Q: How can a nanobody grip a site where tryptophan, methionine and valine lie among arginines and glutamates, so that covering nonpolar surface also means accommodating charges? The target is an Actinomycetes protein of the polyketide cyclase / dehydrase and lipid transport family.

Target sequence: MERPPWVRSVSPPRRVWVQVRRLLRPGVDDYGPRNSAALRVEPEVPGMLHEWIQREEGGWLGMVTVQLVSADEQWSLTVTIPVPAHLIRRRGMTRRDRLRDERRTHG

Starting nanobody: QLQLVESGGGLVQAGGSMRLSCAASGSISNYIMGWHRQAPGKQRELVAAIWLDYAEYDDSVKGRFTISRDNTKNTVYLQMNSLKVEDTAVYYCARKRGSYSSGPNYWGQGTQVTVSS

Predicted starting complex, target first:
């Protein structure tokens, strides 16, 4: 089955940063005692972007592989999750890649 | 305090191969690990990086160098093949987490690689 136009592959997967703290904000009643064995939610984590998928209302979600880690680093989860485009930014390696990214926005 | 210790450097003829190792005193599984190099009179540059099983390379080493890691041993490797004189540098292991706004958070002491013609 051919892919629909609202599912766009990213090949090879693109290096990104994901703002997971903004994605996974707790509710007002979700705060409690600190537990170092529980999940640590960093402001940003590295990820690999595999696909763009359009939402019904027209916005784009990136399918990003991330690793979520406990605060004591004793367990982790590797998952691919949908992330709103505004919480994703490119993670560059070379000076050339950074200059190219600064001159263009990703749509 | 995380410590990163590189080993495996030395003198090698052009066209030869060498494998660098970086032993970490703590976990590397949740981080971007990288190899950087600094030739005399030049700025330190990123050569290769790995996160999970995703590797990336500077254009000057693609096809010749391979980064890998063994999380159970907290060790990162750089296999260097088809070495050229311009690969001569001190090679540093690095670990990075947090935002992208700055470079790696931890550095090793470096290991010298010298490629002779």
């Amino acid at each position: 089955m051919e892919r629909p136009p609202w599912v766009r592959s990213v090949s090879p997967p693109r290096r990104v940063w994901v703002q997971v703290r903004r994605l996974l904000r707790p509710g007002v009643d979700d705060y409690g005692p600190r537990n170092s064995a529980a999940l640590r939610v960093e402001p940003e984590v590295p990820g690999m972007l595999h696909e763009w998928i359009q939402r019904e209302e027209g916005g784009w979600l990136g399918m990003v592989t991330v690793q979520l880690v406990s605060a004591d680093e004793q367990w982790s989860l590797t998952v691919t999750i949908p992330v709103p485009a505004h919480l994703i930014r490119r993670r560059g390696m070379t000076r050339r890649d950074r200059l190219r990214d600064e001159r263009r926005t990703h749509g | 305090q995380l410590q990163l210790v590189e080993s495996g450097g030395g003198l090698v003829q052009a066209g030869g191969s060498m494998r660098l190792s970086c032993a970490a005193s703590g976990s590397i599984s949740n981080y971007i690990m990288g190899w950087h190099r600094q030739a005399p009179g030049k700025q330190r540059e990123l050569v290769a990086a790995i996160w999970l099983d995703y590797a990336e390379y500077d254009d000057s080493v693609k096809g010749r160098f391979t980064i890998s890691r063994d999380n159970t041993k907290n060790t990162v490797y750089l296999q260097m093949n088809s070495l050229k004189v311009e690969d001569t540098a001190v090679y540093y292991c690095a670990r990075k987490r947090g935002s992208y706004s700055s470079g790696p958070n931890y550095w090793g002491q470096g290991t010298q690689v010298t490629v002779s013609s």

A: It must match shape while offering partners to polar groups that lose their water. All structures and binding effects here are computed, not measured. Numbering is sequential along each chain, with no antibody scheme. Each mutant is built on and compared with the incumbent, the best design so far.

Q: What do S29R, A55P, S101D and P104G do?

A: S29 in CDR1 grazes target Q67, and S101 in CDR3 grazes target R89; A55 and P104 make no lasting contact. The mutant is computed to be favorable and becomes the incumbent. The pose shifts, R29 lightly touches target Q67 and S76, and the other three have no steady partner. These contacts don't explain the gain.

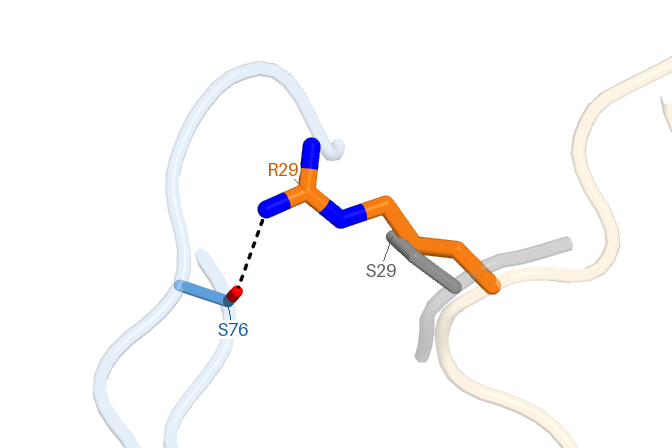
S29R near target S76, with the old side chain gray, the new one orange and target residues blue. Throughout, dashed lines are the polar contacts of just the one model drawn; the text follows the consensus of the predictions, so the two can differ.

Q: What about R29E, I32E, Y54N and E56D?

A: R29 touches lightly, but I32 sits against target W17, P46 and R91, and Y54 against target M48. E56 forms a salt bridge with target R15 and hydrogen-bonds to the backbone of target M93. The changes are expected to reduce affinity sharply. No reliable pose emerges; burying a charge at 32 and shortening two contacting CDR2 side chains could each contribute.

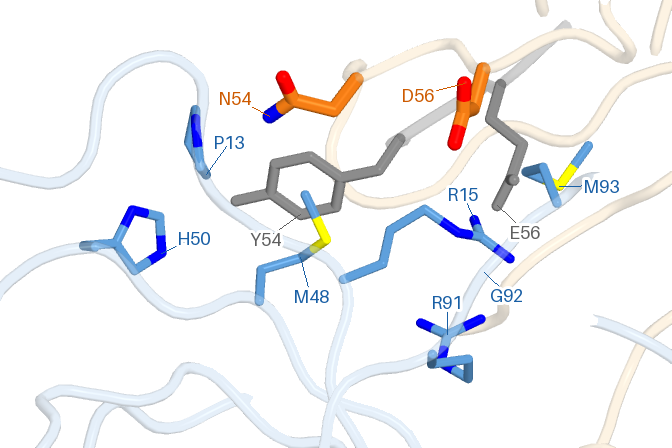
E56D and Y54N, with target R15, M48, H50 and M93.

Q: And Y31R, D58L, G98I and D101E?

A: Y31 lies against target E73 and hydrogen-bonds to it. D58 brushes target M93, G98 brushes target W17, and binder D101 has no steady target partner. The result is computed to be about neutral, so the incumbent stays. In a shifted pose, R31 loses E73, while I98 meets W17 and Y100 reaches target E42 and E44. Gains and losses may cancel.

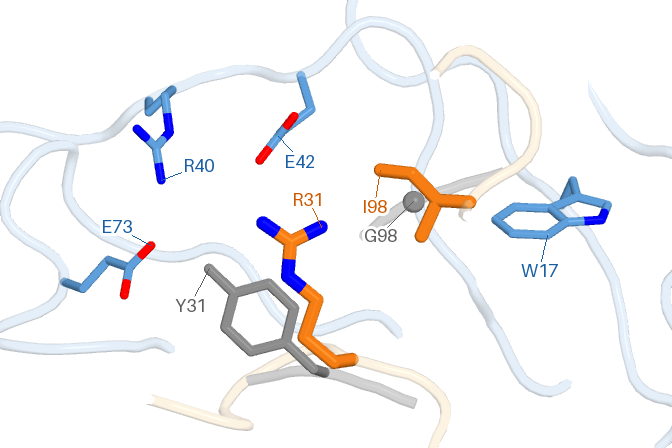
G98I and Y31R, with target W17, R40, E42 and E73.

Q: What does G98L do alone?

A: Replacing this glycine, which just reaches target W17, is computed to be unfavorable. The leucine rests on target P46 and the pose moves. Accommodating it may cost more than the added nonpolar contact returns.

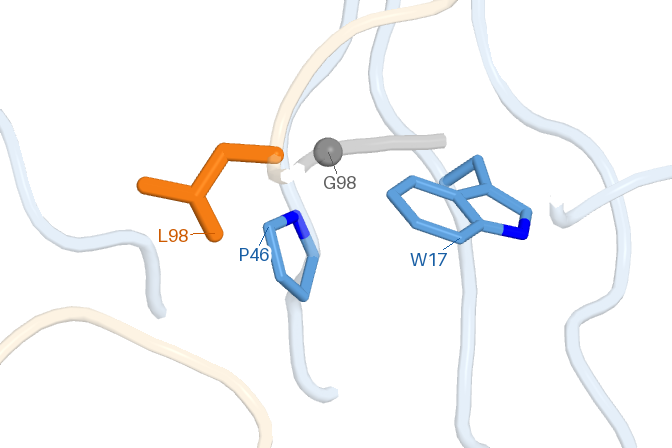
G98L beside target W17 and P46.

Q: How do Y54R and D58N fare?

A: Y54 covers target M48, while D58 only skims target M93. The pair is computed to be strongly unfavorable and yields no dependable pose. Aromatic rings pair well with methionine, so losing the tyrosine is a plausible cause, though not an isolated one.

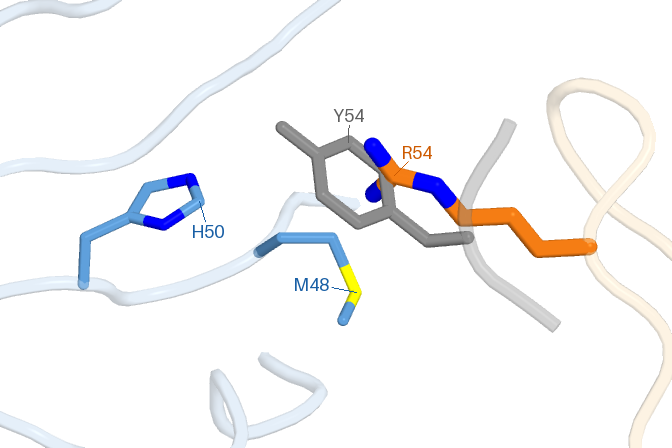
Y54R beside target M48 and H50.

Q: Suppose the changes are Y54H and S99T?

A: Y54 again starts on target M48, and S99 hydrogen-bonds to target E44. This mutant is expected to reduce affinity greatly, and its placement is uncertain. Histidine may be too small and polar to stand in for tyrosine, but threonine's extra methyl could also disturb CDR3.

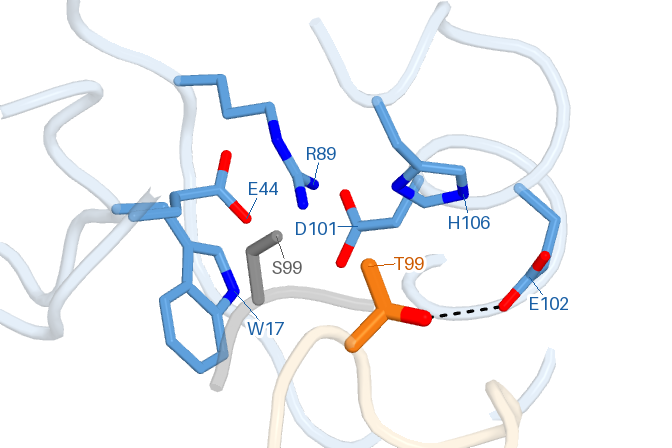
S99T, with target W17, E44 and R89.

Q: What happens with I32L and D58E?

A: I32 contacts target W17, P46 and R91; D58 is at the fringe of target M93. The combination is computed to be unfavorable. L32 keeps only W17 and E58 remains marginal, although N30 gains a hydrogen bond to target S76. Since leucine and isoleucine are isomers, the lost contacts suggest that the position of the branch matters.

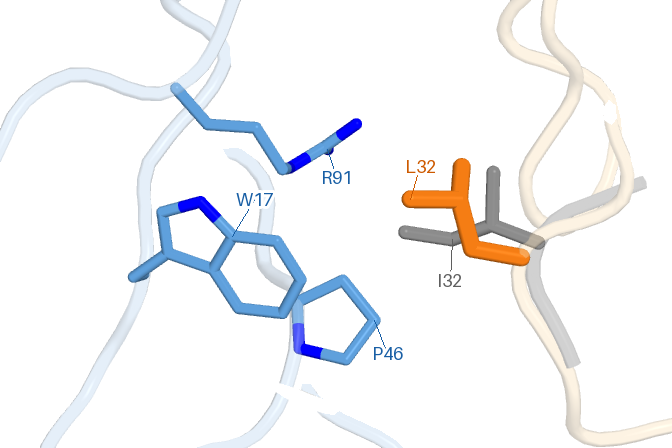
I32L among target W17, P46 and R91.

Q: And L52Y, Y54R, E56L and Y100F together?

A: L52 grazes target Q67 and T78, Y54 meets target M48, and E56 holds target R15 and M93; Y100 has no persistent contact. They are computed to be highly unfavorable, leaving no trustworthy pose. The CDR2 changes look the likelier cause, as they remove both an aromatic contact and a salt bridge.

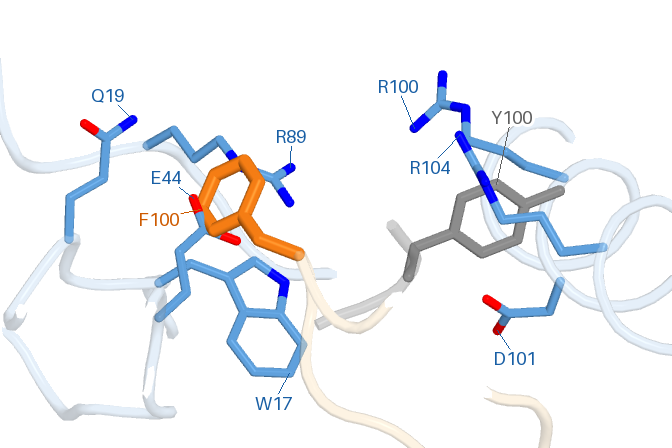
Y100F laid onto the incumbent's pose, with target W17, E44 and R89.

Q: What of S27K, G98N, S99N and Y100A?

A: S27 and G98 lightly touch target E73 and W17 respectively, S99 bonds to target E44, and Y100 is unengaged. Affinity is expected to stay about the same, and the changes are not kept. N99 settles on target P46, K27 and A100 make glancing contacts, and N98 makes none. This stretch of CDR3 seems tolerant, and the E44 bond replaceable.

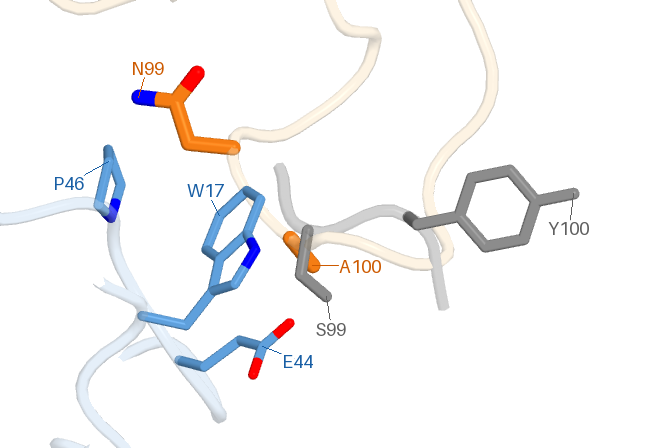
Y100A and S99N near target W17, E44 and P46, with the old binder laid onto the new pose.

Q: How about R29E, N30D, W51F and E56D?

A: R29 grazes target Q67 and S76, while N30 bonds to Q67 and touches target V69. W51 spans target P46, G47, M48 and V66, and E56 pairs with target R15. The set is expected to reduce affinity severely. With no credible pose, the reasons are guesses: phenylalanine covers less surface, aspartate may fall short of R15, and new CDR1 acids could repel target E73.

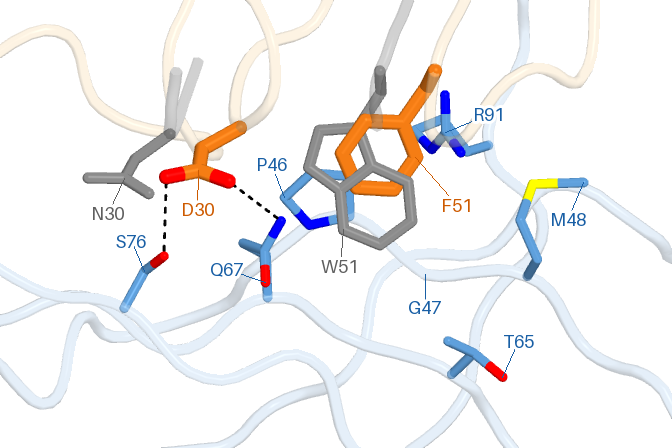
W51F and N30D, with target P46, G47, M48 and Q67.

Q: What do Y31M and D58I give?

A: Y31 hydrogen-bonds to target E73, and D58 scarcely reaches target M93. This mutant is computed to be unfavorable. M31 has no stable contact, and I58 adds nothing evident. The probable cost is tyrosine's ring and hydroxyl, a loss that new CDR3 contacts may offset in the Y31R mutant.

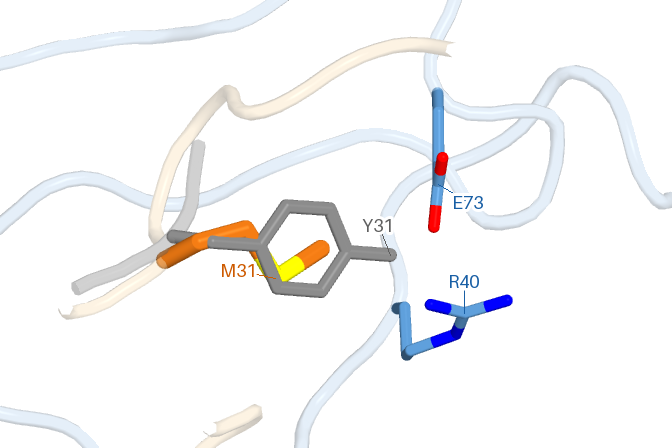
Y31M near target R40 and E73.

Q: And N30D, I32P, K96L and Y100P?

A: N30 bonds to target Q67, and I32 nestles against target W17, P46 and R91. K96 pairs with the binder's own D101, while Y100 lacks a target partner. The outcome is computed to be very unfavorable, with no convincing pose. Proline restricts the backbone and removes an amide hydrogen, so two could distort CDR1 and CDR3.

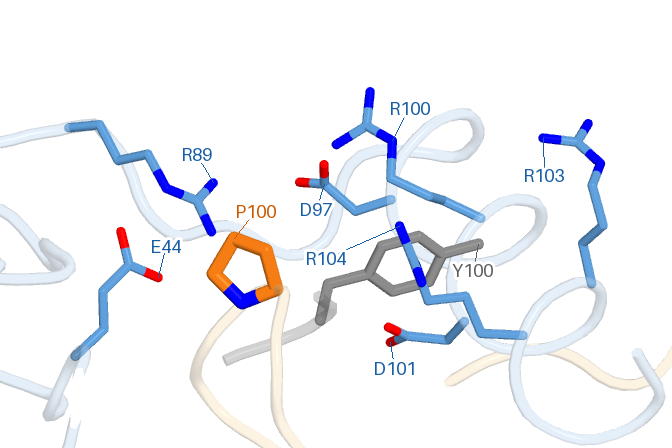
Y100P laid onto the incumbent's pose, with target E44, R89 and R100.

Q: What follows from Y31K, S99V, D101E and N105S?

A: Y31 and S99 hydrogen-bond to target E73 and E44 respectively; binder D101 and N105 make little or no target contact. Together the changes are expected to reduce affinity. Yet in the shifted pose, K31 forms a salt bridge with E73, E101 with target R15 and R91, and V99 meets target V69 and E73. Perhaps the charge pairs fail to repay the cost of shedding water.

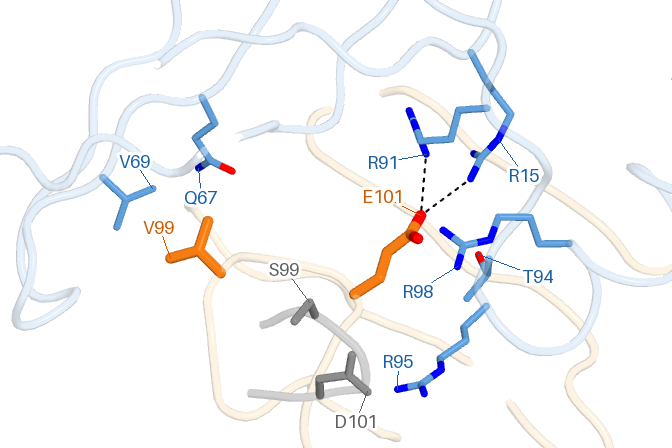
S99V and D101E near target R15, V69 and R91, with the old binder laid onto the new pose.

Q: What about N30G by itself?

A: N30 hydrogen-bonds to target Q67 and leans on target V69. The change is expected to enhance affinity, and this mutant becomes the incumbent. The pose adjusts, and G30 bonds to Q67 through its backbone. Glycine's small size and flexibility may let CDR1 fit more comfortably against that strand.

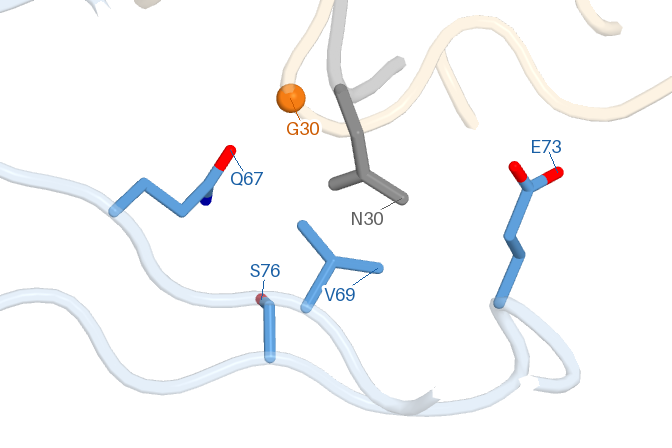
N30G, with target Q67, V69, E73 and S76.

Q: How do Y31K and Y54L compare?

A: These tyrosines contact target E73 and M48 respectively. Replacing both is computed to be strongly unfavorable, and no pose is well supported. Nonpolar character alone may not suffice at 54, although Y31K could share the blame.

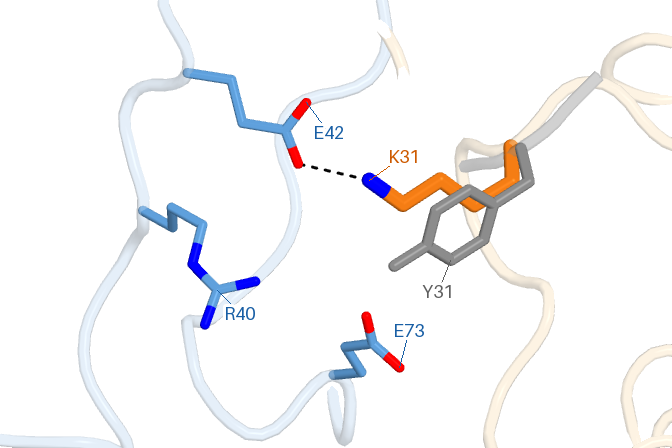
Y31K near target R40, E42 and E73.

Q: And K96F with G103S?

A: Neither old residue steadily touches the target. The pair is computed to be favorable and is carried forward. The new residues don't touch it either, but the pose shifts: the P55 backbone bonds to target R15, and Y100 bonds to target R91 and lies on target G92. The benefit seems indirect, perhaps through reshaping CDR3, and cannot be assigned to either change.

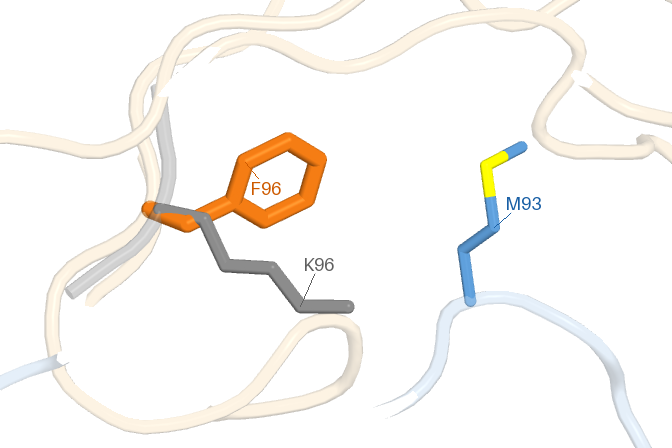
K96F, with target M93.

Q: What does R29H do?

A: In this incumbent, R29 hydrogen-bonds to the backbone of target E73 and rests against target S76. Histidine is expected to reduce affinity. It contacts target V69 instead, while S27 takes over the backbone bond. Arginine's reach, and possibly its charge, appear to suit this spot better.

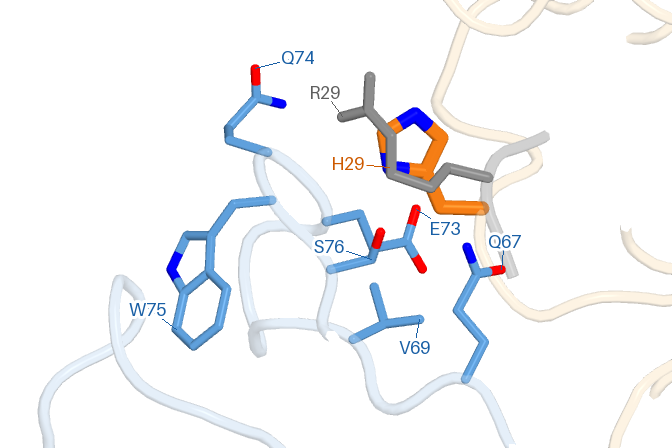
R29H among target V69, E73 and S76.

Q: What happens with L52H and E56F?

A: L52 now lies against target Q67, and E56 still engages target R15 and M93. This pair is computed to be highly unfavorable, without a reliable pose. Phenylalanine's side chain can supply neither the salt bridge nor the hydrogen bond, a likely cost, though L52H may add to it.

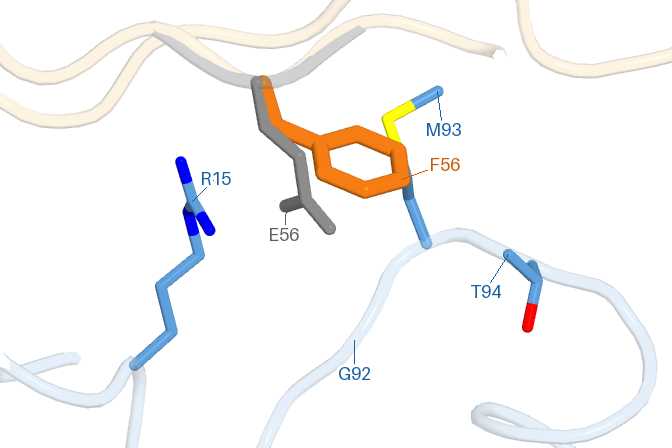
E56F laid onto the incumbent's pose, with target R15, G92 and M93.

Q: And P55Y with E56Y?

A: Both old residues hold target R15, P55 by its backbone and E56 by its charge; E56 also bonds to target M93. The changes are expected to reduce affinity steeply, and the binder cannot be placed with confidence. Two bulky rings may crowd the site while removing R15's countercharge.

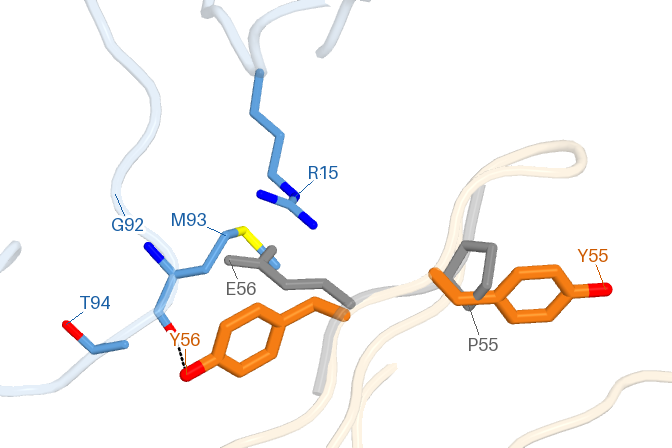
E56Y and P55Y, with target R15, G92, M93 and T94.

Q: Which design is best overall?

A: The incumbent carrying S29R, N30G, A55P, K96F, S101D, G103S and P104G. It is computed to be far more favorable than the start, though its predicted interface is only moderately certain.

Final sequence: QLQLVESGGGLVQAGGSMRLSCAASGSIRGYIMGWHRQAPGKQRELVAAIWLDYPEYDDSVKGRFTISRDNTKNTVYLQMNSLKVEDTAVYYCARFRGSYDSSGNYWGQGTQVTVSS

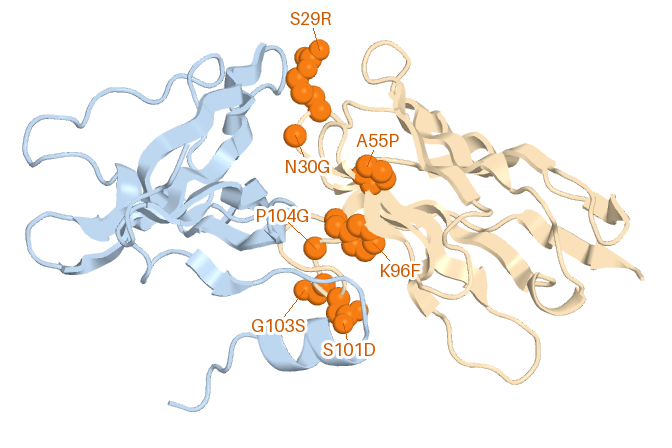
The final complex, with the target pale blue, the binder pale orange and side chains that differ from the start as orange spheres.

Q: So what does this target want from a binder?

A: The predictions favor a closely fitted nonpolar center: isoleucine at 32 against target W17, P46 and R91, tryptophan at 51 over target P46 to M48 and V66, and tyrosine at 54 on M48. Around it they favor glutamate at 56 for target R15 and M93, and tyrosine at 31 for target E73. These preferences rest on combined changes, whereas single changes support arginine over histidine at 29, glycine over asparagine at 30, and glycine over leucine at 98.

CDR3 seems more adaptable. In the final model, binder R97 pairs with target E42, binder D101 with target R98, and Y100 bonds to target R91. The predictions argue against charge or proline at 32, shrinking the CDR2 aromatics, shortening or neutralizing E56, and assuming that extra salt bridges mean a better design.